Shaping a nanobody against peptidyl-prolyl cis-trans isomerase C

The target is peptidyl-prolyl cis-trans isomerase C from Planctomycetota, or possibly one domain of it.

Target sequence: MLRIQARHIQVSTPELANEVMTQWQQGASFDQLAQTYSECPTARQGGSLGEFGPGHMAPELEPVFIEGDIGSVYGPVATAHGYHLVEVTGRKDYP

Starting nanobody: QVQLQESGGGLVQPGGSLRLSCAASGFTISTSLMSWVRQAPGEGREWVSYIASKVPFTYYADSVKGRFTIARDNVKNTLYLLMDSLKSDDTAVYYCARARIVPGVGYTPGDGFVWGQGTQVTVSS

Predicted structure:
């Protein structure tokens, strides 16, 4: 049973997503960027999506959840809700 | 150029079987997470199954577990979905999808996710 912990930043344009990615790469903290820029209610918790299993999130994001390196930020990924930057913060396969 | 072409859909009676195929070109199928996603009329997209590339992990949605099997043929560069015990709820357009995920450095390739055109599966008595 695979369990994923992740966080995301959701913005309305790919240009803003790329700008936020650049700030993260320059050392800004992901949780502060989420609180500043994310349009999702999760922004208040630093973009946290909590812990979840495969198949519970938008299909476009699932490959990052399954195969993303922990600690790397991926995106922008377009979904019906906008453009996402995503970081997997934990992933474990429990018997 | 990355392309995915699905085939094998059709009209089938409840309890029947189909095998969907997804021919891949422009990349080697074993290097990406490959998936089947379906969309019924008026509904959102639902993950059906995927097979990971970096770890030995295969996923099935609860709605299809035990009835569907995903498989990868690296020689033919083709992904399959074997569907058994089909039900009317399985009626949908089935899409093959490929995800190649690369960490960004300020200009991360924002579109590592490629869809095929889909194949219709209709389960009707």
């Amino acid at each position: 049973m695979l369990r994923i912990q992740a966080r995301h930043i959701q913005v309305s344009t790919p240009e803003l997503a790329n700008e936020v990615m650049t700030q993260w790469q320059q050392g800004a903290s992901f949780d502060q960027l989420a609180q500043t820029y994310s349009e999702c209610p999760t922004a208040r918790q630093g973009g946290s999506l909590g812990e979840f299993g495969p198949g519970h999130m938008a299909p476009e994001l699932e490959p990052v959840f399954i195969e993303g390196d922990i600690g790397s930020v991926y995106g922008p990924v377009a979904t019906a809700h906008g453009y996402h930057l995503v970081e997997v913060t934990g992933r474990k396969d429990y018997p | 150029q990355v392309q995915l072409q699905e085939s094998g859909g059709g009209l089938v009676q409840p309890g029947g079987s189909l095998r969907l195929s997804c021919a891949a070109s422009g990349f080697t199928i074993s290097t990406s997470l490959m998936s089947w996603v379906r969309q019924a009329p008026g509904e959102g997209r639902e993950w059906v199954s995927y097979i990971a590339s970096k770890v030995p992990f295969t996923y099935y949605a609860d709605s299809v577990k035990g009835r569907f099997t995903i498989a990868r043929d690296n020689v033919k560069n083709t992904l399959y979905l074997l569907m058994d015990s089909l039900k009317s709820d399985d009626t949908a357009v089935y899409y093959c999808a490929r995800a190649r995920i690369v960490p960004g450095v300020g200009y991360t390739p924002g579109d590592g996710f490629v869809w095929g055109q889909g194949t219709q599966v209709t389960v009707s008595s």

The site centres on the target's helical stretch from Pro59 to Glu67, where nonpolar Pro63, Val64 and Ile66 lie among glutamates. Numbering is sequential along each chain. All structures and outcomes here are computed, and none has been tested experimentally.

Each candidate makes replacements in the template, the best nanobody so far, and is compared with it. Replacements carry forward only when a candidate becomes the template.

Q: In CDR3, Val105 has no stable contact and Gly106 grazes target Met21. Val105Ser with Gly106Pro would impair recognition. True?

A: Not true; predicted recognition stays steady. Ser105 skims target Val73 and Tyr74, and Pro106 skims Met21, Gln25 and Gly75, probably too lightly to matter.

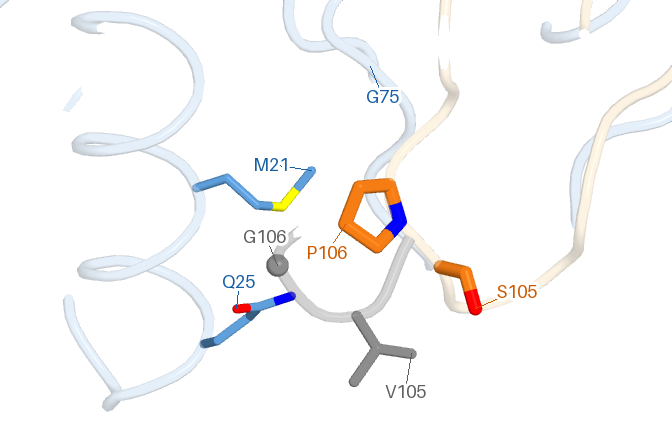
Val105Ser and Gly106Pro near Met21, Gln25 and Gly75, with old side chains gray, new ones orange and target residues blue. These views use one predicted model apiece and draw its polar contacts as dashes; the text goes by what most predictions agree on, which may be fewer bonds.

Q: CDR3's Pro103 rests on target Ser72 and Tyr74. Is Pro103Ile a help, a hindrance, or neither?

A: Neither, in the prediction. Ile103 holds no lasting contact, suggesting that the proline's packing contributes little.

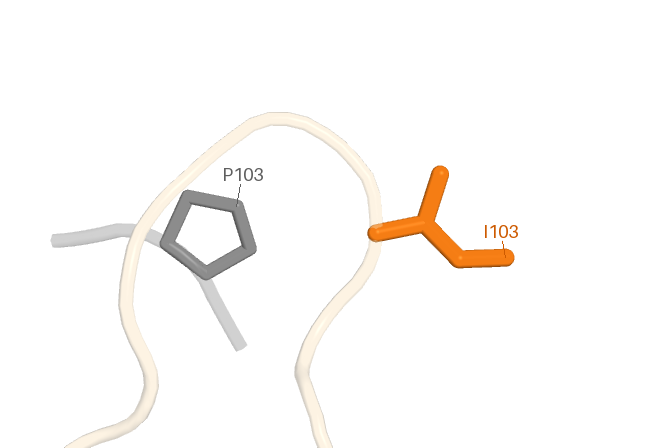
Pro103Ile in CDR3.

Q: CDR1's Leu33 covers target Pro63, Ile66 and Glu67, while CDR2's Tyr50 touches Ile66 and hydrogen-bonds to Glu62. Does binding rise after Leu33Asp and Tyr50His?

A: No, predicted binding falls sharply, and the nanobody cannot be placed reliably. Aspartate may be repelled by the glutamates, and histidine may fall short of Glu62.

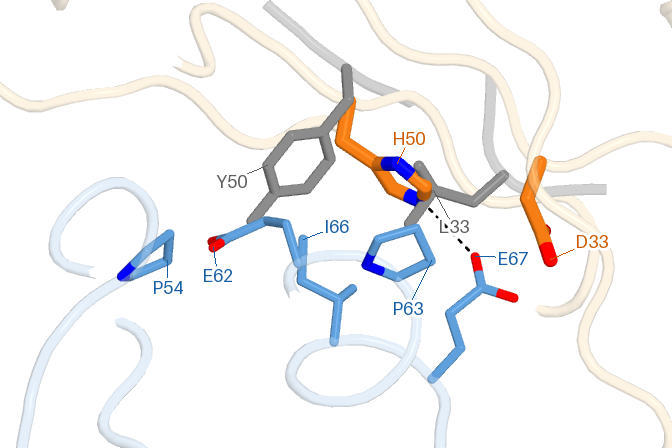
Leu33Asp and Tyr50His with target Glu62, Pro63, Ile66 and Glu67.

Q: In CDR2, Lys54 hydrogen-bonds to target Glu67 and forms a salt bridge with Asp69, while Phe57 touches Leu2, Pro54 and Ile66. Lys54Ala with Phe57Gly would impair recognition. True?

A: True, predicted recognition is impaired, and the pose becomes uncertain. Losing the charge pair, the aromatic packing or both could be responsible.

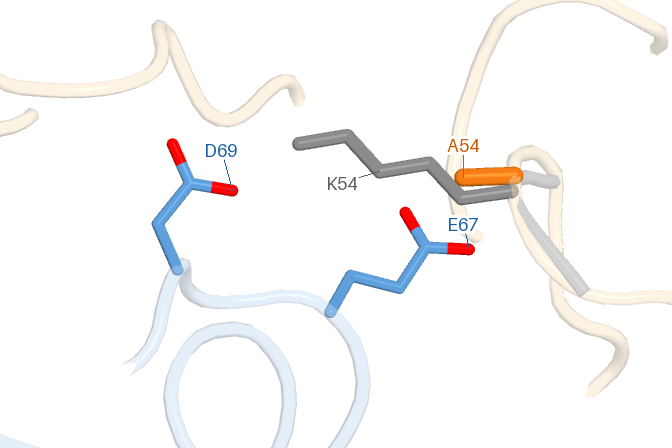
Lys54Ala with target Glu67 and Asp69.

Q: Leu33 lies against target Pro63, Ile66 and Glu67. What is your verdict on Leu33Lys alone?

A: A predicted hindrance, with no dependable pose. Despite the nearby acids, this position seems to favor nonpolar packing over positive charge.

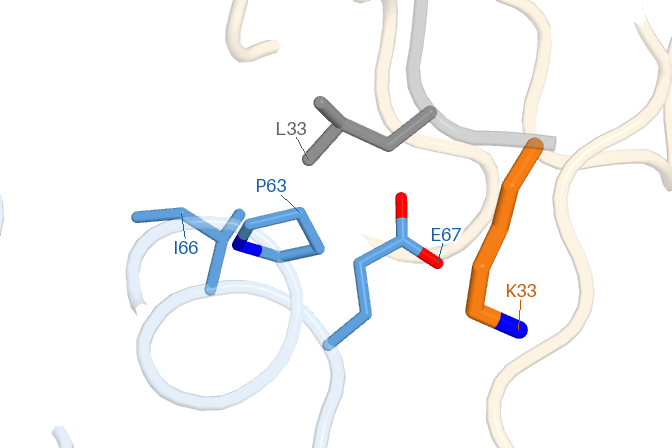
Leu33Lys with target Pro63, Ile66 and Glu67.

Q: In CDR3, Ile101 touches target Pro63, Val64 and Tyr74, and Pro109 has no regular partner. Does binding rise after Ile101Leu and Pro109Gly?

A: Yes, predicted binding rises, and this becomes the template. Leu101 keeps those contacts and adds Glu67, while Gly109 stays unengaged. Leucine's branching may fit better, or glycine may relax the loop.

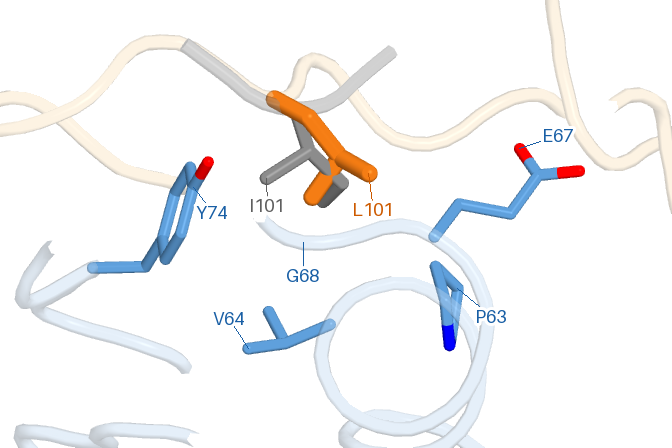
Ile101Leu with target Pro63, Val64, Glu67 and Tyr74.

Q: CDR2's Tyr59 touches target Gly55, and Leu101 meets Pro63, Val64, Glu67 and Tyr74. Tyr59Thr with Leu101Trp would impair recognition. True?

A: True, predicted recognition suffers greatly, and no trustworthy pose emerges. Tryptophan may be too bulky here, though the lost tyrosine ring could also matter.

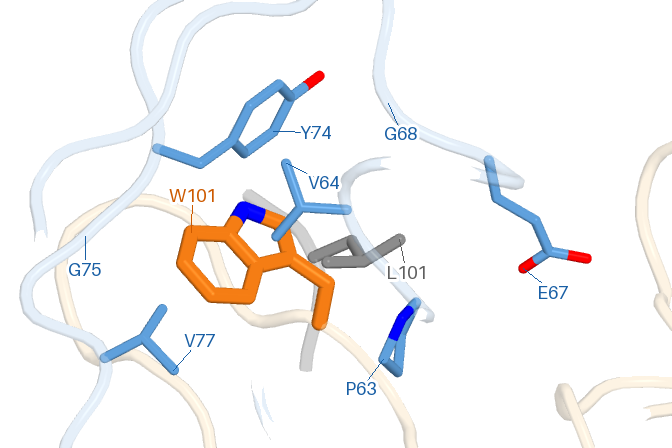
Leu101Trp with target Pro63, Val64, Glu67 and Tyr74.

Q: Leu33 contacts target Pro63, Ile66 and Glu67, while CDR3's Tyr107 touches Val77 and shares a backbone hydrogen bond with Pro76. Do Leu33Phe and Tyr107Lys help, hinder, or neither?

A: They are a large predicted help, giving a new template. Phe33 extends the packing to target Glu62, while Lys107 only brushes Asn18. The ring plausibly covers the helix better, but either replacement could drive the gain.

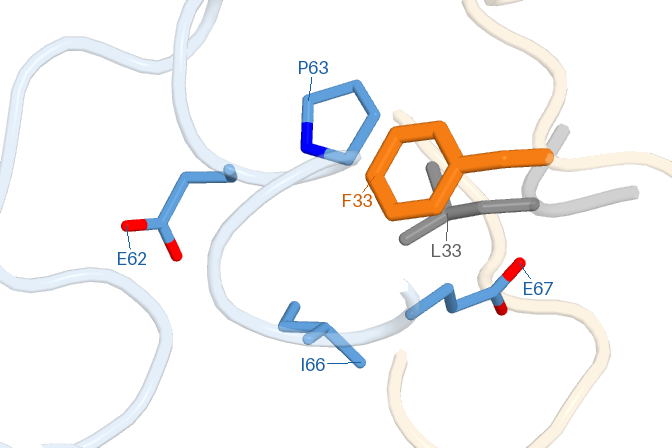
Leu33Phe with target Glu62, Pro63, Ile66 and Glu67.

Q: CDR3's Phe113 sits against target Glu60 and Pro63. Determine whether binding rises after Phe113Tyr.

A: Yes, predicted binding rises, and Tyr113 joins the template. The ring keeps its packing, and a new hydrogen bond to the Glu60 backbone, presumably from the hydroxyl, likely explains the gain.

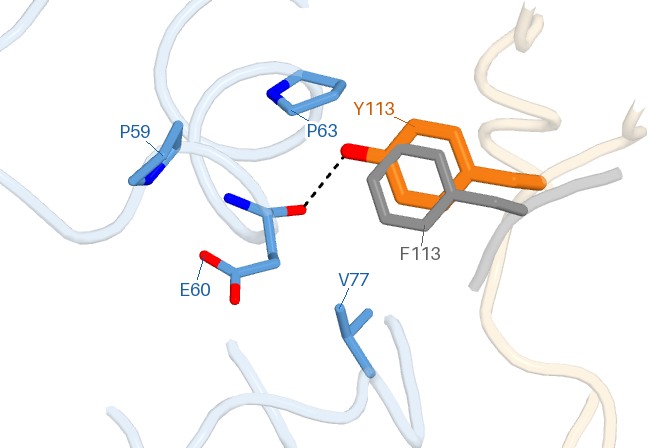
Phe113Tyr with target Glu60 and Pro63.

Q: Leu101 touches target Pro63, Val64 and Tyr74, and Gly106's backbone hydrogen-bonds to Asn18. Leu101Lys with Gly106Leu would impair recognition. True?

A: True, modelled recognition is severely impaired. Lys101 finds no stable partner, while Leu106 packs and bonds with target Gly75 instead of Asn18. A charge facing the nonpolar patch is a likely cause, though it is not tested alone.

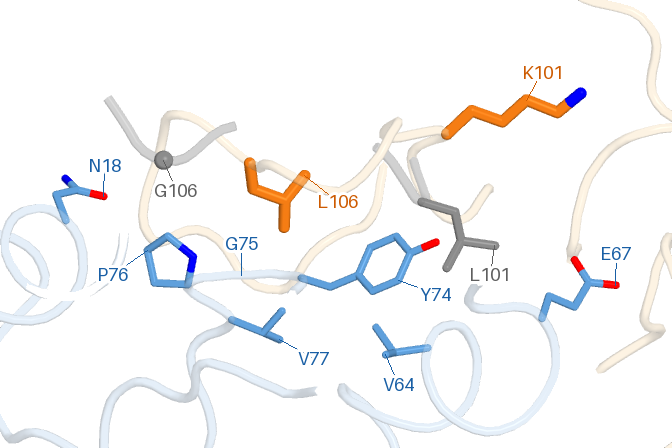
Leu101Lys and Gly106Leu with target Asn18, Val64, Tyr74 and Gly75.

Q: CDR2's Val55 touches target Leu2, and Gly106 bonds to Asn18. What is your verdict on Val55Ile with Gly106Pro?

A: Neither help nor hindrance is predicted. Ile55 meets target Ile66, Pro106 rests on Asn18, and binder Asp111 and Gly112 gain backbone bonds to target Ala78 and Pro76. Gains and losses may cancel.

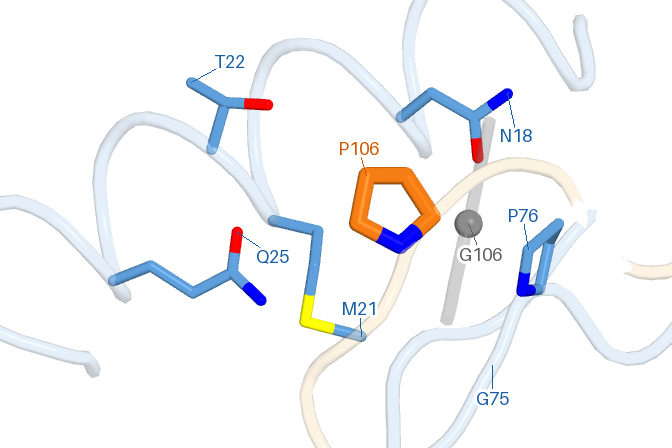
Gly106Pro with target Asn18, Met21 and Pro76.

Q: Phe57 lies on target Pro54 and Gly55, and Tyr59 on target Pro59. Does binding rise after Phe57Pro and Tyr59Gln?

A: No, predicted binding falls steeply. Neither new residue keeps hold of the target, and binder Trp47, Tyr50 and Lys54 lose some packing. The rings probably offer broad surfaces to the target's prolines, and Pro57 may also distort CDR2.

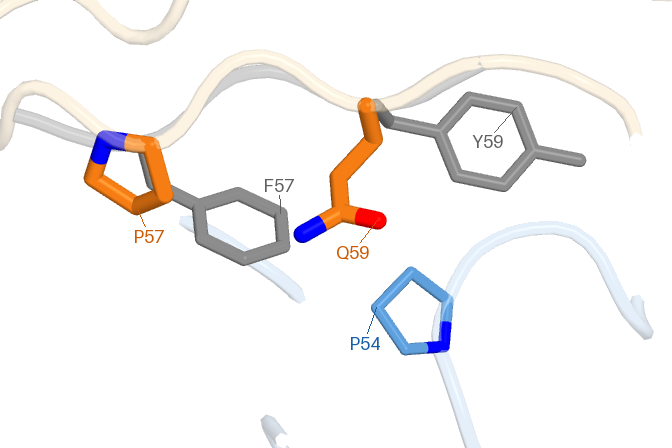
Phe57Pro and Tyr59Gln with target Pro54.

Q: Phe33 covers target Glu62, Pro63, Ile66 and Glu67, while Tyr50 touches Pro59 and Ile66 and bonds to Glu62. Phe33Tyr with Tyr50Val would impair recognition. True?

A: True, and the predicted loss is large. Tyr33 loses Glu62, and Val50 disengages. Valine is probably too short to replace tyrosine's packing and cannot supply its hydrogen bond, though Tyr33 may share the blame.

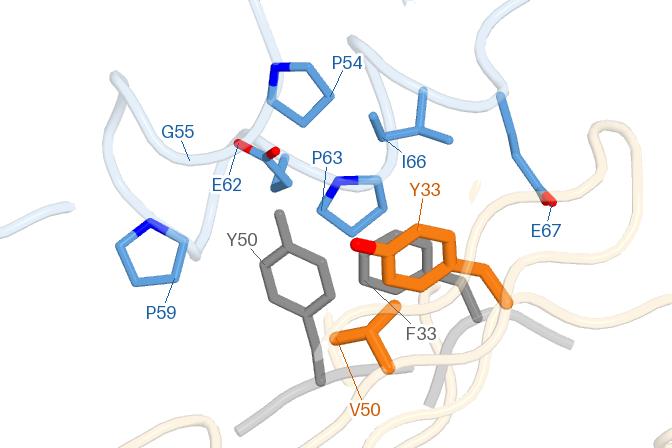
Phe33Tyr and Tyr50Val with target Pro59, Glu62, Pro63, Ile66 and Glu67.

Q: Val105 grazes target Gly75. Is Val105Ala a help, a hindrance, or neither?

A: Neither, really, for predicted binding. Ala105 grazes the same residue, and binder Gly106 gains a backbone bond to it. This side chain appears to matter little.

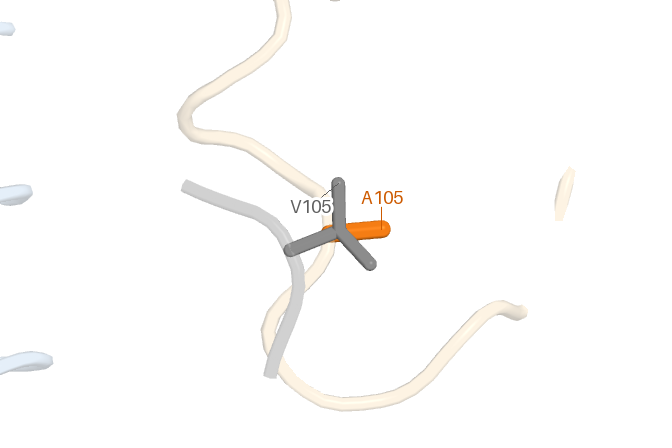
Val105Ala in CDR3.

Q: CDR1's Ser32 has no persistent contact, while CDR2's Ser53 hydrogen-bonds to target Glu67 through both backbone and side chain. Does binding rise after Ser32Pro and Ser53Thr?

A: No, computed binding falls a long way. Thr53 keeps only the backbone bond, and contacts shift across CDR2. The added methyl may misalign the hydroxyl, or proline may strain CDR1.

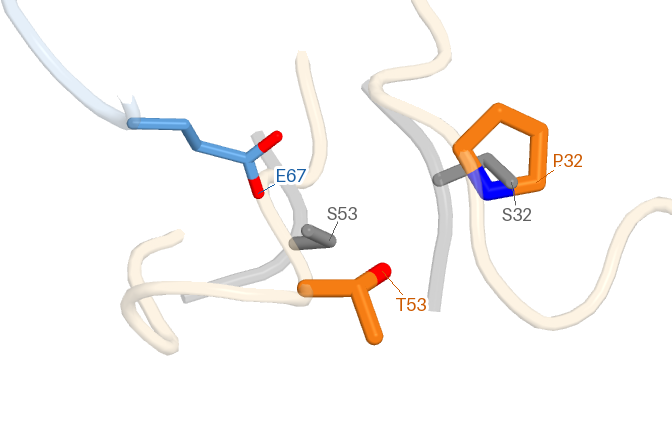
Ser32Pro and Ser53Thr with target Glu67.

Q: Phe33 spans target Glu62, Pro63, Ile66 and Glu67. Phe33Tyr alone would impair recognition. True?

A: True, predicted recognition is impaired. Tyr33 touches the same residues, so its own contacts do not explain why. Binder Tyr50 and Tyr59 lose target Pro59, hinting that accommodating the hydroxyl shifts the interface.

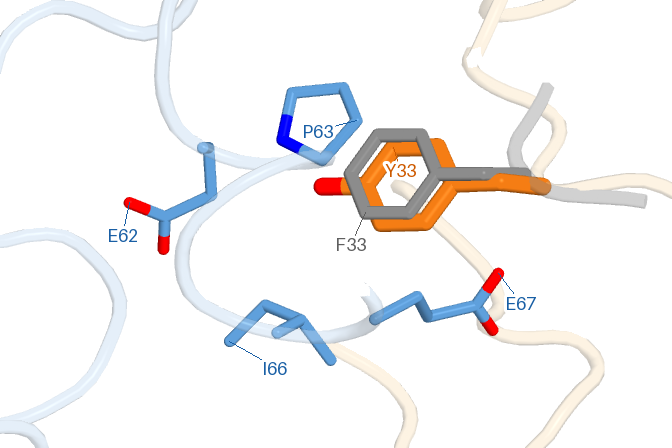
Phe33Tyr with target Glu62, Pro63, Ile66 and Glu67.

Q: In CDR3, Gly104's backbone bonds to target Gln25 and Val73, and Lys107 brushes Asn18. What is your verdict on Gly104Val with Lys107Arg?

A: A hindrance to predicted binding. Val104 keeps the bonds and adds packing against target Met21, Trp24, Gln25, Val73 and Tyr74, while Arg107 skims Gln25. These richer contacts leave the decline unexplained.

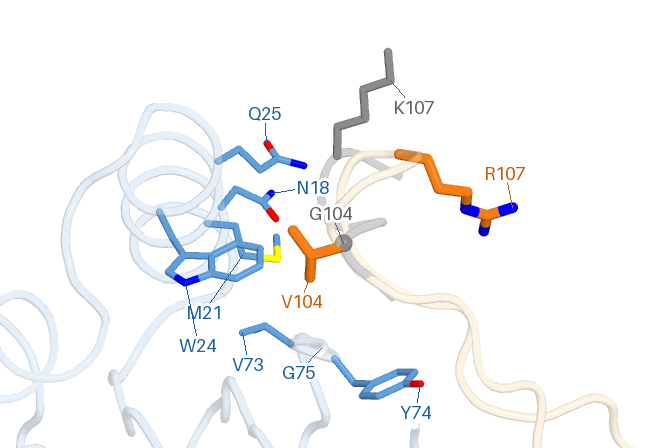
Gly104Val and Lys107Arg with target Asn18, Met21, Trp24, Gln25 and Val73.

Q: Tyr113 lies against target Glu60 and Pro63 and bonds to the Glu60 backbone. Determine whether binding rises after Tyr113Arg.

A: No, it is predicted to fall. Arg113 keeps the hydrogen bond but loses the packing, suggesting that a complementary charge cannot replace the ring.

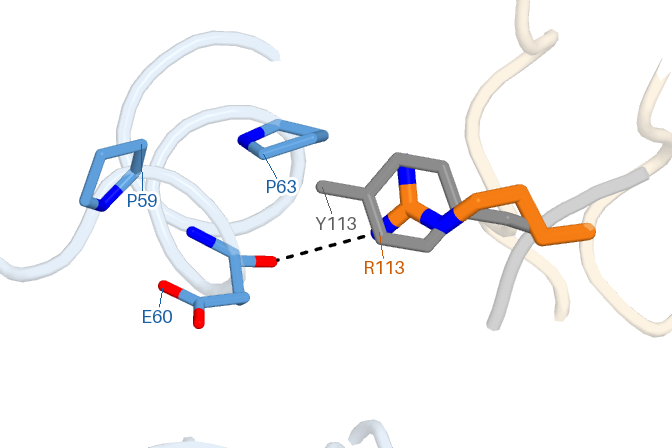
Tyr113Arg with target Pro59, Glu60 and Pro63.

Q: Gly106 bonds to target Asn18, which Lys107 lightly touches. Gly106Pro with Lys107Tyr would impair recognition. True?

A: True, predicted recognition is greatly impaired. Pro106 meets target Pro76 and Tyr107 meets Val64 and Val77, but binder Gly104 loses its Gln25 bond and Tyr113 leaves Pro63. Since Gly106Pro is tolerated in other pairings, tyrosine or the combination may be displacing CDR3.

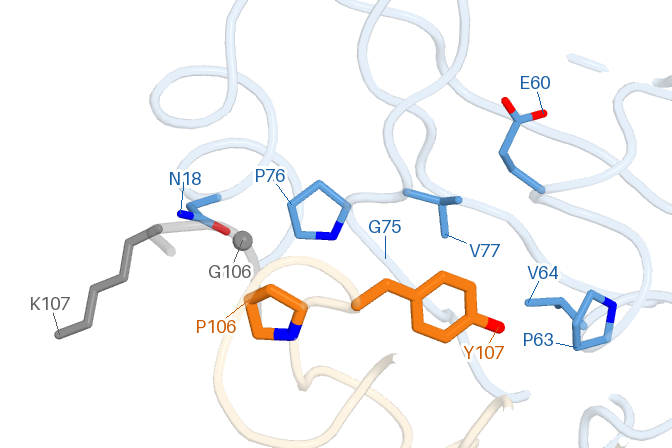
Gly106Pro and Lys107Tyr with target Asn18, Val64, Pro76 and Val77.

The best design carries Leu33Phe, Ile101Leu, Tyr107Lys, Pro109Gly and Phe113Tyr. It is predicted to bind far better than the start, with a confidently modelled interface.

Final nanobody: QVQLQESGGGLVQPGGSLRLSCAASGFTISTSFMSWVRQAPGEGREWVSYIASKVPFTYYADSVKGRFTIARDNVKNTLYLLMDSLKSDDTAVYYCARARLVPGVGKTGGDGYVWGQGTQVTVSS

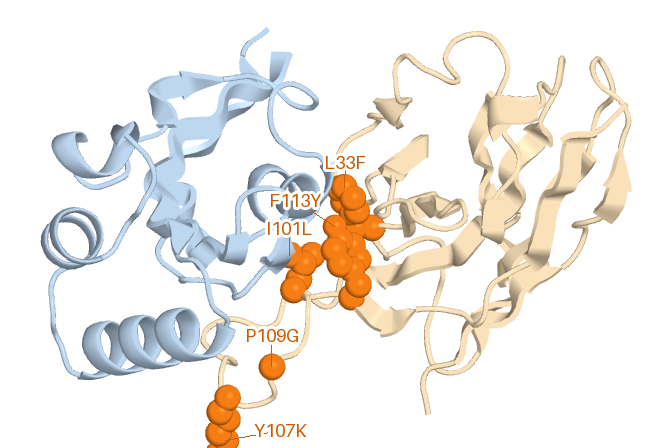
The final complex, with the target pale blue, the binder pale orange and changed side chains as orange spheres.

The predictions favor a binder that covers the helix around target Pro63 with nonpolar surface: phenylalanine at binder position 33, leucine at 101, and tyrosine at 113 for both packing and a hydrogen bond. In CDR2, they favor keeping Tyr50 bonded to target Glu62, Ser53 and Lys54 bonded to target Glu67, and rings at 57 and 59. The evidence for CDR2, position 101 and the accompanying Lys107 and Gly109 comes only from paired replacements. Binder positions 103 and 105 tolerate the changes tried.

The predictions argue against a charge or hydroxyl at 33, lysine or tryptophan at 101, arginine at 113, and shrinking the CDR2 rings. Although the site is acidic, trading packing for positive charge does not pay, and extra contacts from binder positions 104 to 107 are no assurance of better predicted binding.